The target is the plasmid segregation protein from Gammaproteobacteria, possibly a single domain of it.

Target sequence: MPESIPAGYEVLQELDELDSLLIIDLGGTTLDISQVMGKLSGISKIYGDSSLGVSLVTSAVKDTLSLARTKGSSYLADDIIIHKKDNNYLKQRINDENKISIVTEAMNEALRKLEQRVLNTLNEFSGYTHVMVIGGGAELICDTVKKNTQIRNERFFKTNNSQYDLVNGMYLIGN

Starting binder, a 72-residue minibinder: NSSERLAREVEELIKEAGEVLDYASPEEAAEIYALAILIYRSLRNGDPEATRELMEQLRELIRRIRERARRQ

Modelled complex:
Amino acid sequence: MPESIPAGYEVLQELDELDSLLIIDLGGTTLDISQVMGKLSGISKIYGDSSLGVSLVTSAVKDTLSLARTKGSSYLADDIIIHKKDNNYLKQRINDENKISIVTEAMNEALRKLEQRVLNTLNEFSGYTHVMVIGGGAELICDTVKKNTQIRNERFFKTNNSQYDLVNGMYLIGN
Amino acid sequence: NSSERLAREVEELIKEAGEVLDYASPEEAAEIYALAILIYRSLRNGDPEATRELMEQLRELIRRIRERARRQ
């Protein structure tokens, strides 16, 4: 039986009133950020942006695949993003080898823009002691967020397991 | 107005949830925080139906924790 509560969420029981957790949820089309005080003594800030998500990178890759004579789907675009550093994989999946660089350049530029917008949003938050990065896009931004927040390793948590995404709270509770 | 009434109901429920956290298991504490975040998110998104559904889930969790605490 899978764990009904995501790994890393156990920290929530340990937070005291002086602790606060910054939860960064990057999905396909949304960025949601919440700052929650320990013992539910407050939820100090909630931010949402429904125009900012992983799909910005997916769309950039998908749009450029046709320039490389490759019929692109969102699934293929996402696989290319996952395997972006595997040159053999890219050669296998992108028909015009001379155009691989156009695809990867578009992908990296979209990722850079996504990361910068996330970091700009994070500048609006302060005083947190713990950070959690969740959602399907967590792997894409996790390292950049960790570097920017400078939170100790033991206070930094990451998960992109779709089985326990806070956006899908009904799934967690209905388990 | 109705949106102001819902926000006050949420605030009161979150205070209730905070009161039972000391009696919650680690799993229950995580569910309480998750529900609280989802409730505020749905409230901010202007979705009162989702908000009320999540509130009912949190109320049931609080009720179970309180019942267990009384037996101890």

Every structure and every binding outcome described here is computed, not measured, so read each one as a model's prediction.

Round 1 makes three changes to the starting design, which is the first parent: Ala17→Trp + Ser25→Leu + Glu31→Phe. The variant is a poorer predicted binder, and the parent stays. In the parent, Ala17 on helix 1 lightly meets the target's Leu40, Ser25 in the loop grazes the target's Gln13, and Glu31 on helix 2 grazes the target's Leu172. The model finds no reliable placement for the variant, so there are no new contacts to read. Three large hydrophobic side chains arriving together may simply be too much bulk.

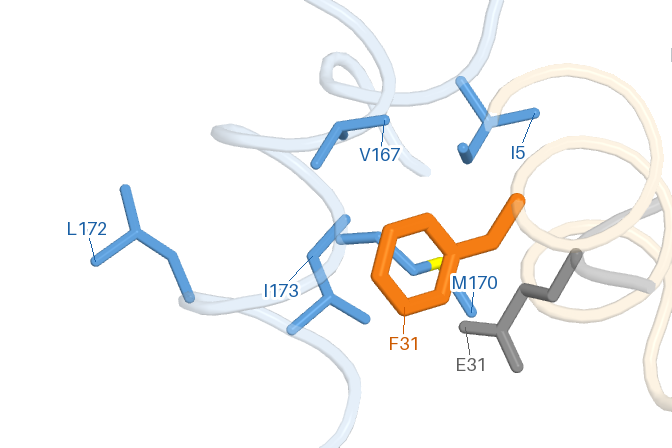
Close-up of Glu31→Phe, with the old side chain in gray, the new one in orange, and the target's Ile5, Val167, Met170, Leu172 and Ile173 in blue. Dashes in these pictures mark polar contacts in a single prediction; the text follows the consensus of the predictions, so the two can differ.

Round 2 combines Gly18→Asp + Tyr33→Met + Leu35→Phe. Predicted affinity is far lower, and the parent is kept. Tyr33, on helix 2, sits against the target's Leu12, Val36 and Leu40, and its side chain hydrogen-bonds to the backbone of the target's Lys39. Gly18 on helix 1 only brushes the target's Lys39 and Leu40, while Leu35 on helix 2 has no lasting target contact. The variant has no trustworthy pose. Methionine cannot replace tyrosine's hydroxyl, which may matter, but the three changes are not separated.

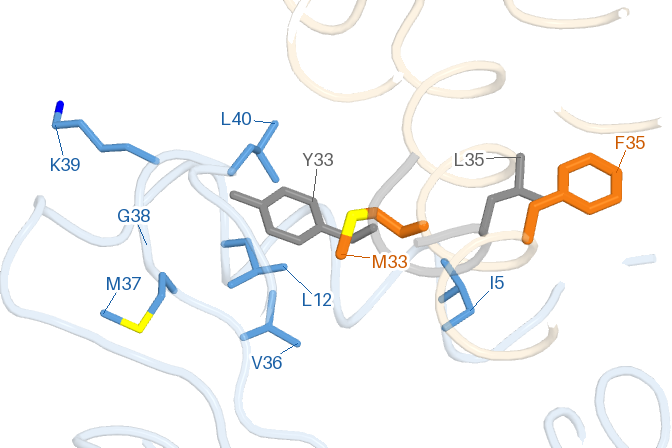
Close-up of Tyr33→Met and Leu35→Phe, with the target's Ile5, Leu12, Val36, Met37, Gly38, Lys39 and Leu40.

Round 3 pairs Ala24→Gln + Tyr33→Phe. The pair is expected to hurt binding, and the parent stands. Loop residue 24 bonds to the target's Gln13 through its own backbone, and it still does so as glutamine. On helix 2, Phe33 keeps tyrosine's contacts with the target's Leu12, Val36 and Leu40 but loses the hydrogen bond to the backbone of Lys39. Binder Arg41 also gains a contact with the target's Asp25. The missing hydroxyl is a likely cause, though Gln24 could contribute.

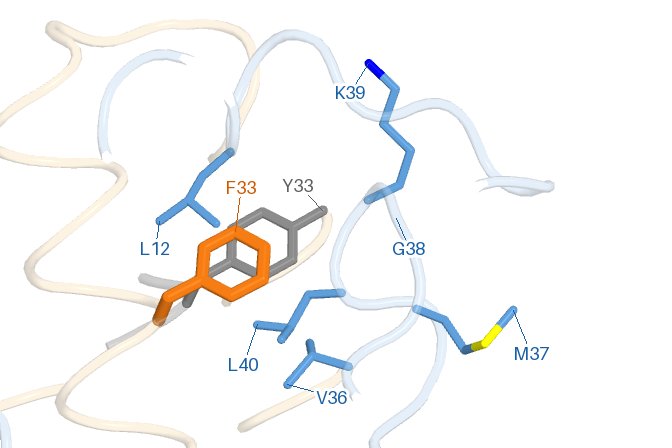
Close-up of Tyr33→Phe, with the target's Leu12, Val36, Met37, Gly38, Lys39 and Leu40.

Round 4 brings Asp22→Trp + Glu27→Phe + Arg44→Val. By the model, this variant is much less likely to bind, so the parent remains. Asp22, on helix 1, forms a salt bridge with the target's Lys39. On helix 2, Glu27 rests on the target's Ile5, and Arg44 lies loosely near the target's Asp32, Ile46, Tyr47 and Gly48. Again the model cannot place the variant with confidence. All three changes remove charge, and tryptophan cannot pair with a lysine as aspartate does, a plausible part of the loss.

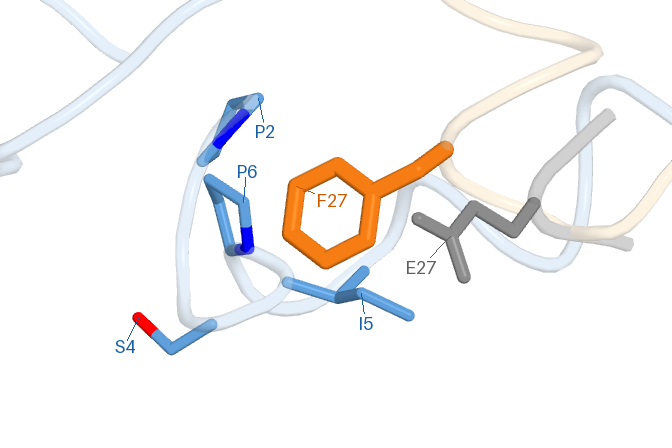
Close-up of Glu27→Phe, with the target's Pro2, Ser4, Ile5 and Pro6.

Round 5 is a single change on helix 2, Ile37→Tyr. It is predicted to diminish binding, and the parent is retained. Ile37 nestles against the target's Ser34 and Val36. Tyr37 reaches more of the target: it lies against Ile23, Asp25, Asp32, Ser34 and Ile134 and hydrogen-bonds to Asp25, but it gives up Val36. The contact list alone does not explain the drop. Perhaps the larger, more polar ring suits this spot less well than a compact hydrophobic group.

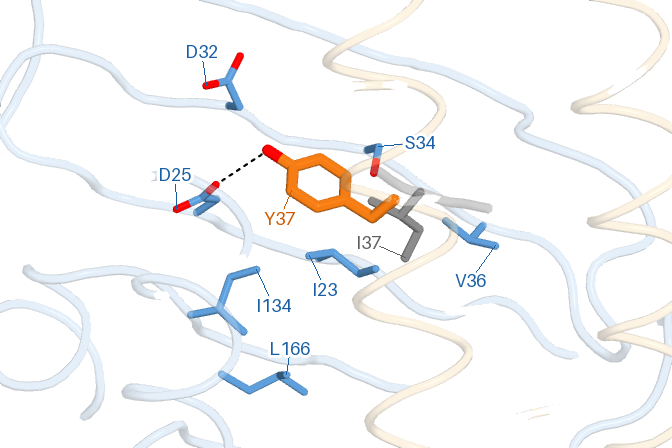
Close-up of Ile37→Tyr, with the target's Ile23, Asp25, Asp32, Ser34, Val36, Ile134 and Leu166.

Round 6 is also a single change on helix 2, Leu38→Arg. The variant is a better predicted binder and becomes the new parent. Leu38 has no lasting contact with the target, whereas Arg38 forms a salt bridge with the target's Asp25. Because nothing else changes, the gain belongs to this substitution. The likely reason is opposite charge: a positive side chain now meets an acidic residue where an idle hydrophobic one stood.

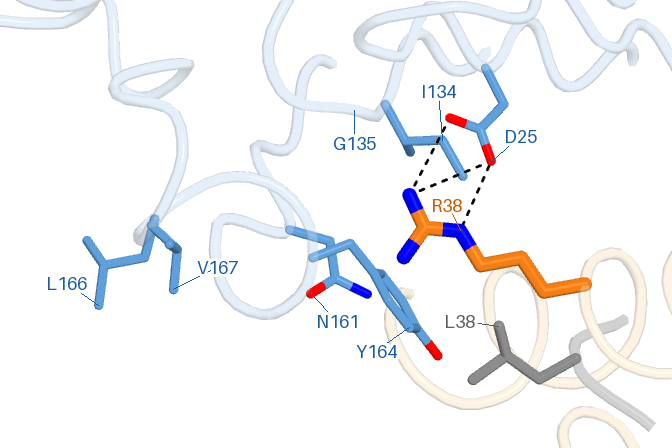
Close-up of Leu38→Arg, with the target's Asp25, Ile134, Gly135, Asn161, Tyr164, Leu166 and Val167.

Round 7 makes four changes to that parent: Ser25→Arg + Ile32→Val + Arg38→Phe + Tyr40→His. Predicted affinity is lower, and the parent carries on. Residue 25 in the loop still only grazes the target's Gln13, and residue 32 on helix 2 still only grazes Leu40. Phe38, also on helix 2, trades the salt bridge with the target's Asp25 for contact with Tyr171. His40 keeps tyrosine's contact with the target's Ile43 and adds Ile46. Losing the charge pair at 38 is the clearest suspect, though the round does not isolate it.

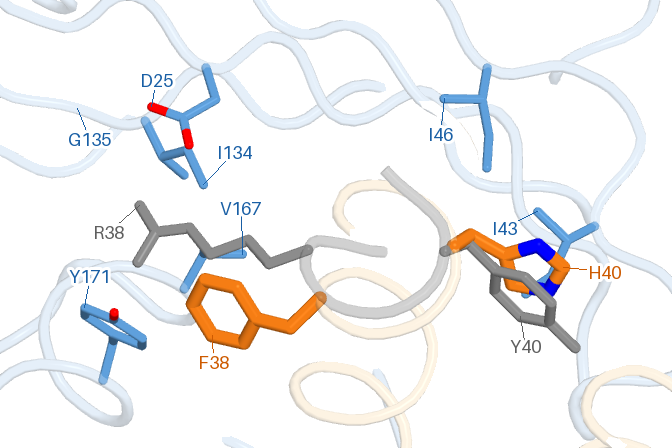
Close-up of Arg38→Phe and Tyr40→His, with the target's Asp25, Ile43, Ile46, Ile134, Gly135, Val167 and Tyr171.

Round 8 joins two helix 2 changes, Ala34→Ile + Asn45→Arg. Together they are predicted to boost binding, and the variant becomes the parent. Ala34 makes only slight contact with the target's Met132 and Ile134, while Ile34 sits firmly against both. Asn45 has no steady partner, and Arg45 forms a salt bridge with the target's Asp32. More hydrophobic surface in one place and a matched charge in the other are both sensible reasons, but the round cannot divide the credit.

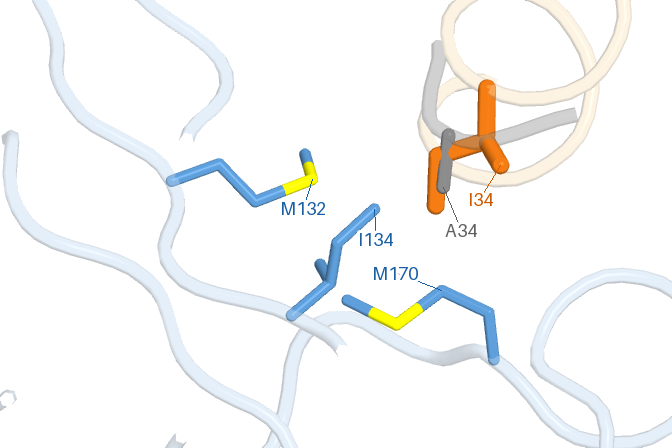
Close-up of Ala34→Ile, with the target's Met132, Ile134 and Met170.

Round 9 changes three positions on helix 2: Ile37→Val + Arg41→Asn + Arg44→Asn. The model rates this variant more likely to bind, and it takes over as parent. Val37 keeps the target's Ile23 and Ser34 and adds Val36. Asn41 gives up Arg41's salt bridges with the target's Asp25 and Asp32, but still touches Asp32 and hydrogen-bonds to Ser34. Asn44 loses a hydrogen bond to the backbone of Ile46 and only skims that residue. Elsewhere, binder Pro26 and Ala30 gain contact with the target's Gln13 and Tyr9. This fuller packing may outweigh the lost polar contacts, but that is an inference about the set.

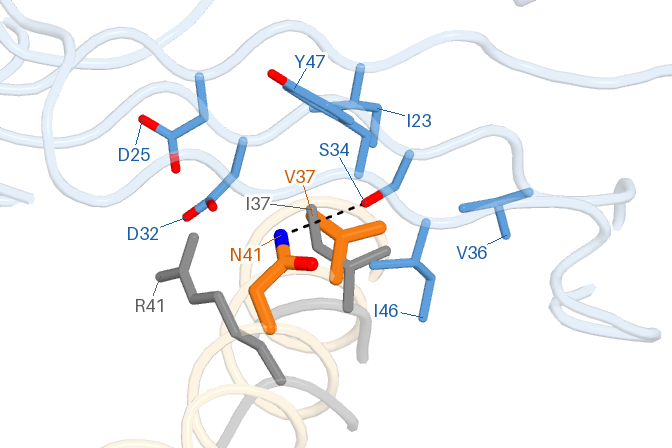
Close-up of Ile37→Val and Arg41→Asn, with the target's Ile23, Asp25, Asp32, Ser34, Val36, Ile46 and Tyr47.

Round 10 puts three changes on helix 2: Glu31→Pro + Arg38→Met + Arg45→Tyr. The result is a far poorer predicted binder, and the parent holds. Pro31 gains the target's Met170. Met38 swaps salt bridges with the target's Asp25 and Asp165 for contact with Gln163, Tyr164 and Val167. Tyr45 replaces a salt bridge with Asp32 by a hydrogen bond to it. The whole pose shifts, and binder Ile34 loses the target's Met132. Two lost arginine charges and a proline, a residue that tends to disrupt helices, are all reasonable suspects.

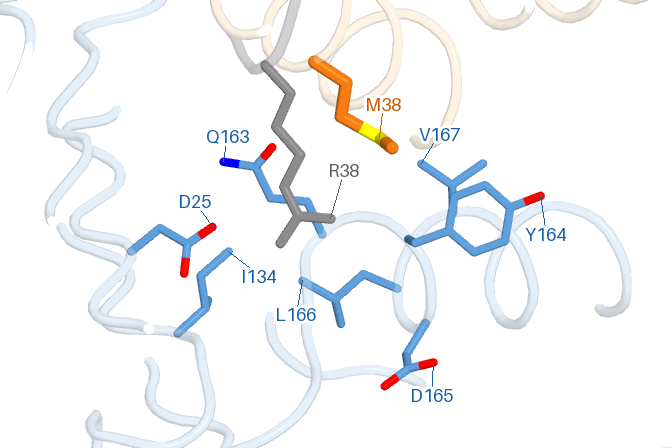
Close-up of Arg38→Met, with the target's Asp25, Ile134, Gln163, Tyr164, Asp165, Leu166 and Val167.

Round 11 combines Ala17→Phe + Asp22→Asn + Pro26→Gly. It is expected to hurt binding, and the parent is unchanged. On helix 1, Phe17 settles against the target's Leu40, but Asn22 loses the salt bridge with Lys39 and merely skims it. At the start of helix 2, Gly26 has only faint contact with the target's Tyr9, Glu10 and Gln13, which Pro26 holds firmly. Glu31 gains the target's Tyr164. Losing a charge at 22 and a side chain at 26 plausibly costs more than Phe17 brings.

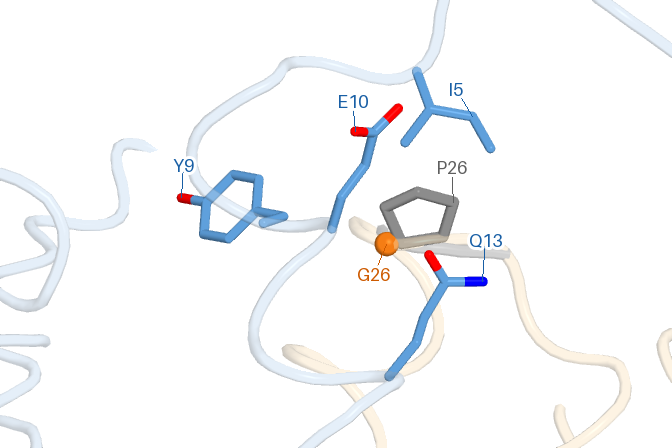
Close-up of Pro26→Gly, with the target's Ile5, Tyr9, Glu10 and Gln13.

Round 12 makes three helix 2 changes, Ala29→Phe + Ala30→Ile + Arg45→Tyr. Predicted affinity falls steeply, so the parent stays. Phe29 still meets the target's Leu12 and Gln13, and Ile30 still meets Tyr9. Tyr45 loses the salt bridge with Asp32 but touches the target's Asp32, Gly48 and Ser50 and hydrogen-bonds to Asp32 and to the backbone of Asp49. Pro26 loses the target's Glu10, and Tyr33 loses Leu15. Added bulk at 29 and 30 may crowd the interface, but the contacts do not settle the cause.

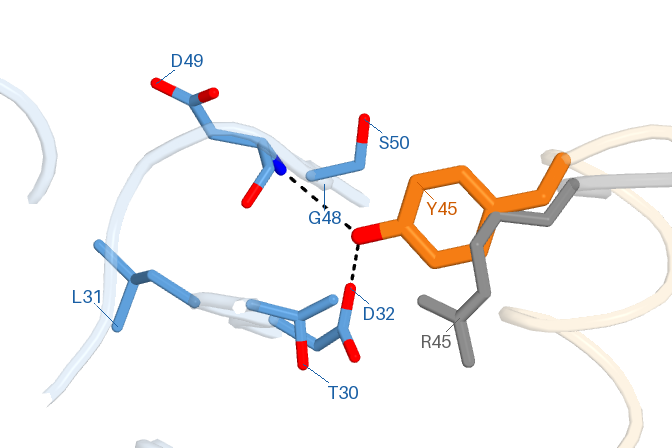
Close-up of Arg45→Tyr, with the target's Thr30, Leu31, Asp32, Gly48, Asp49 and Ser50.

Round 13 gathers Leu21→Ile + Asp22→Ala + Ala30→Leu + Arg45→Thr. By the model, the variant is far less likely to bind, and the parent remains. On helix 1, Ile21 keeps the target's Lys39 and Leu40 and adds Gln13, while Ala22 loses the salt bridge with Lys39. On helix 2, Leu30 keeps Tyr9 and adds the target's Leu12 and Met132, but Thr45 loses the salt bridge with Asp32 and finds no steady partner. Two charge pairs vanish together, which probably outweighs the added hydrophobic contact.

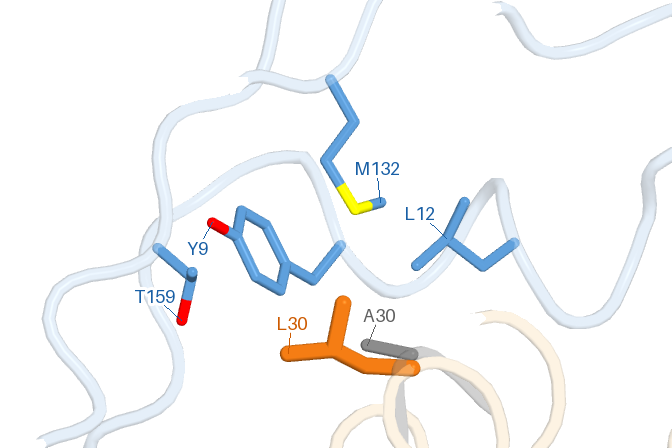
Close-up of Ala30→Leu, with the target's Tyr9, Leu12, Met132 and Thr159.

Round 14 tests one position on helix 2, Ile34→Leu. This variant is a far poorer predicted binder, and the parent is kept. Ile34 lies against the target's Met132 and Ile134. Leu34 leaves both and touches Ile23 instead, while binder Arg38 loses its salt bridge with the target's Asp25. The two side chains have the same size and similar hydrophobicity but branch differently, so the spot appears sensitive to shape. As a lone change, it owns the whole effect.

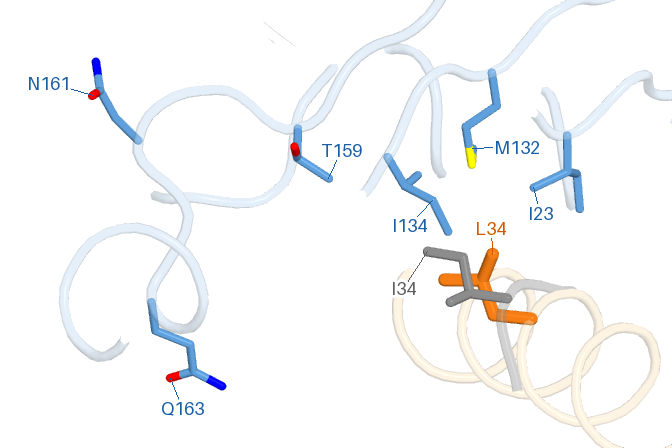
Close-up of Ile34→Leu, with the target's Ile23, Met132, Ile134, Thr159, Asn161 and Gln163.

Round 15 makes four changes: Ser25→Glu + Ala29→Val + Ile32→Ala + Tyr40→Ala. They are predicted to boost binding, and the variant becomes the parent. Loop residue 25 still only grazes the target's Gln13. On helix 2, Val29 keeps the target's Leu12 and Gln13, Ala32 still skims Leu40, and Ala40 is left with faint contact to Ile43 and Ile46, where Tyr40 sat firmly. Binder Ile14 and Ala36 lose the target's Leu40, and Tyr33 loses Leu15. The contacts do not explain the gain, and no single change can claim it.

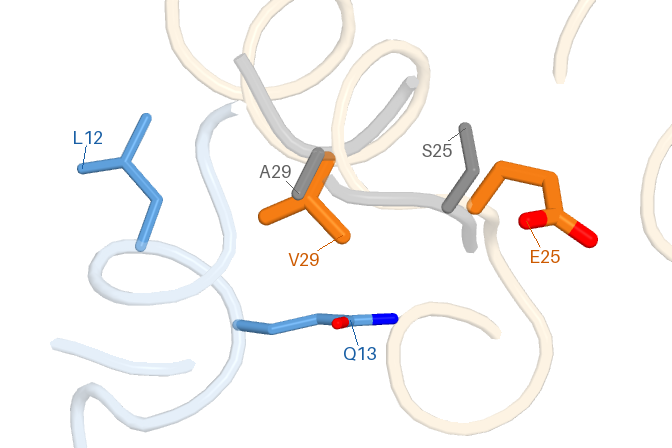
Close-up of Ala29→Val and Ser25→Glu, with the target's Leu12 and Gln13.

Round 16 combines Glu31→Gln + Tyr33→Phe + Leu54→Glu. Predicted affinity drops, and the parent stands. On helix 2, Gln31 loses contact with the target's Tyr164. Phe33 keeps the target's Leu21, Val36 and Leu40 but again lacks the hydrogen bond to the backbone of Lys39. Residue 54, on helix 3, has no steady target contact either way. Leu21 gains a backbone hydrogen bond to the target's Gln13, while Pro26 loses contact with that residue. The lost hydroxyl at 33 fits the decline, as in round 3, but is again not isolated.

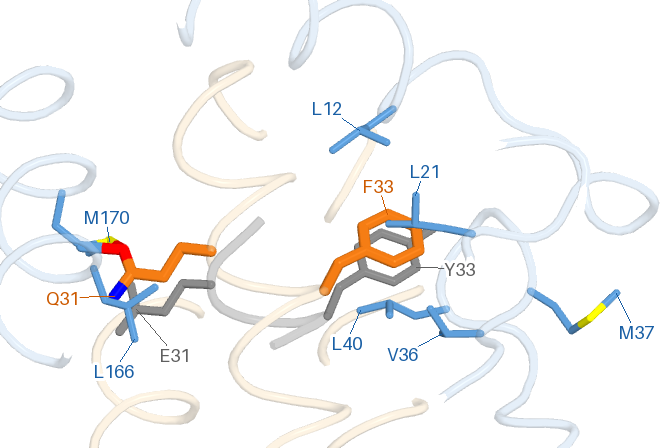
Close-up of Tyr33→Phe and Glu31→Gln, with the target's Leu12, Leu21, Val36, Met37, Leu40, Leu166 and Met170.

Round 17 brings Ala24→Val + Pro26→Tyr + Tyr33→Ala. Binding is predicted to diminish sharply, and the parent is retained. Val24, in the loop, keeps its backbone hydrogen bond to the target's Gln13. Tyr26 keeps Pro26's contacts with the target's Tyr9, Glu10 and Gln13 and adds Ile5. Ala33 retains only faint contact with the target's Ile23 and Leu40 and cannot make the hydrogen bond to Lys39. Val37 also loses the target's Val36. Removing the large aromatic side chain at 33 is the likeliest cause.

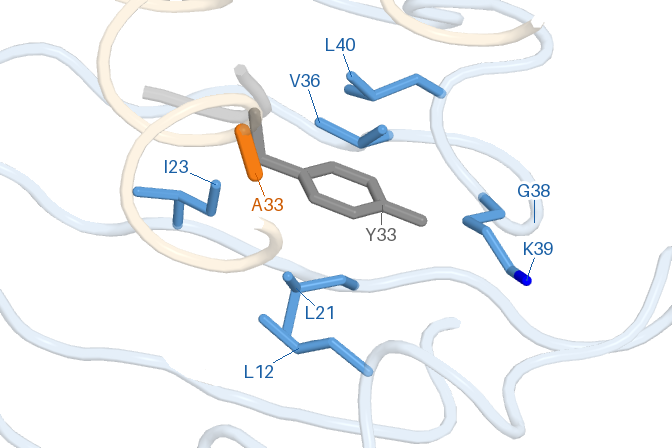
Close-up of Tyr33→Ala, with the target's Leu12, Leu21, Ile23, Val36, Gly38, Lys39 and Leu40.

Round 18 places three changes on helix 2: Tyr33→Asp + Ala36→Tyr + Arg38→Ala. The variant is a much poorer predicted binder, and the parent is not replaced. In that parent, Tyr33 covers the target's Leu21, Val36 and Leu40 and bonds to the backbone of Lys39, Ala36 skims Leu40 and Ile43, and Arg38 pairs with Asp25. The model gives the variant no dependable pose. A charged aspartate facing that hydrophobic patch, with the arginine's charge gone as well, is a plausible explanation.

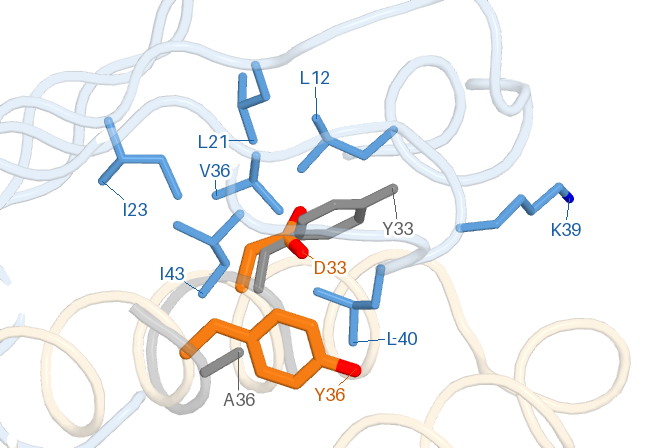
Close-up of Tyr33→Asp and Ala36→Tyr, with the variant laid onto the earlier design's pose and the target's Leu12, Leu21, Ile23, Val36, Lys39, Leu40 and Ile43.

The best design overall is therefore the variant from round 15, a far better predicted binder than the starting design.

Final binder: NSSERLAREVEELIKEAGEVLDYAEPEEVAEAYILAVRIANSLNRGDPEATRELMEQLRELIRRIRERARRQ

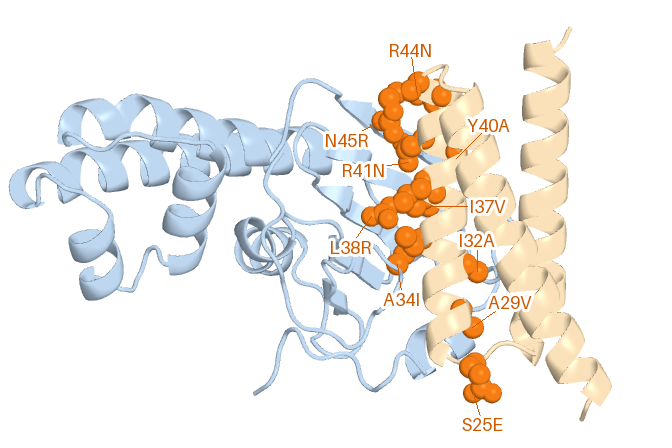
The whole final complex, with the target in pale blue, the binder in pale orange, and the side chains that differ from the start as orange spheres.

What does this target want from a binder? The predictions favor a helix 2 that mixes compact hydrophobic side chains with well-placed positive charge. The firmest lessons come from single changes. Position 38 favors arginine, facing the target's Asp25; phenylalanine, methionine and alanine there all appear in losing rounds, though always with other changes. Position 34 favors isoleucine against Met132 and Ile134, and even leucine is a poor substitute. Position 37 favors a compact branched side chain: tyrosine alone hurts, while valine arrives in a winning set.

Other lessons are less certain because changes came together. Position 33 favors tyrosine, which combines an aromatic face for the target's Val36 and Leu40 with a hydroxyl for the Lys39 backbone; every replacement sits in a losing round. Position 22 favors aspartate opposite Lys39, and position 45 favors arginine opposite Asp32. Asparagine at 41 and 44 belongs to a winning set, so arginine is not needed at every site near the target's acidic residues.

Around the target's Tyr9 and Gln13, the predictions favor proline at 26, valine at 29 and alanine at 30; the bulkier residues seen at 29 and 30 occur only in losing rounds. At 24, the hydrogen bond to Gln13 comes from the backbone and survives different side chains. Position 40 does not need its original tyrosine, since alanine there is part of a winning set.

What the predictions advise against is removing the charges that face Lys39, Asp25 and Asp32, putting large side chains at 17 or 36, and judging a change by added contacts alone. Tyr37 touches more of the target and still loses, while the round 15 set touches less and still wins.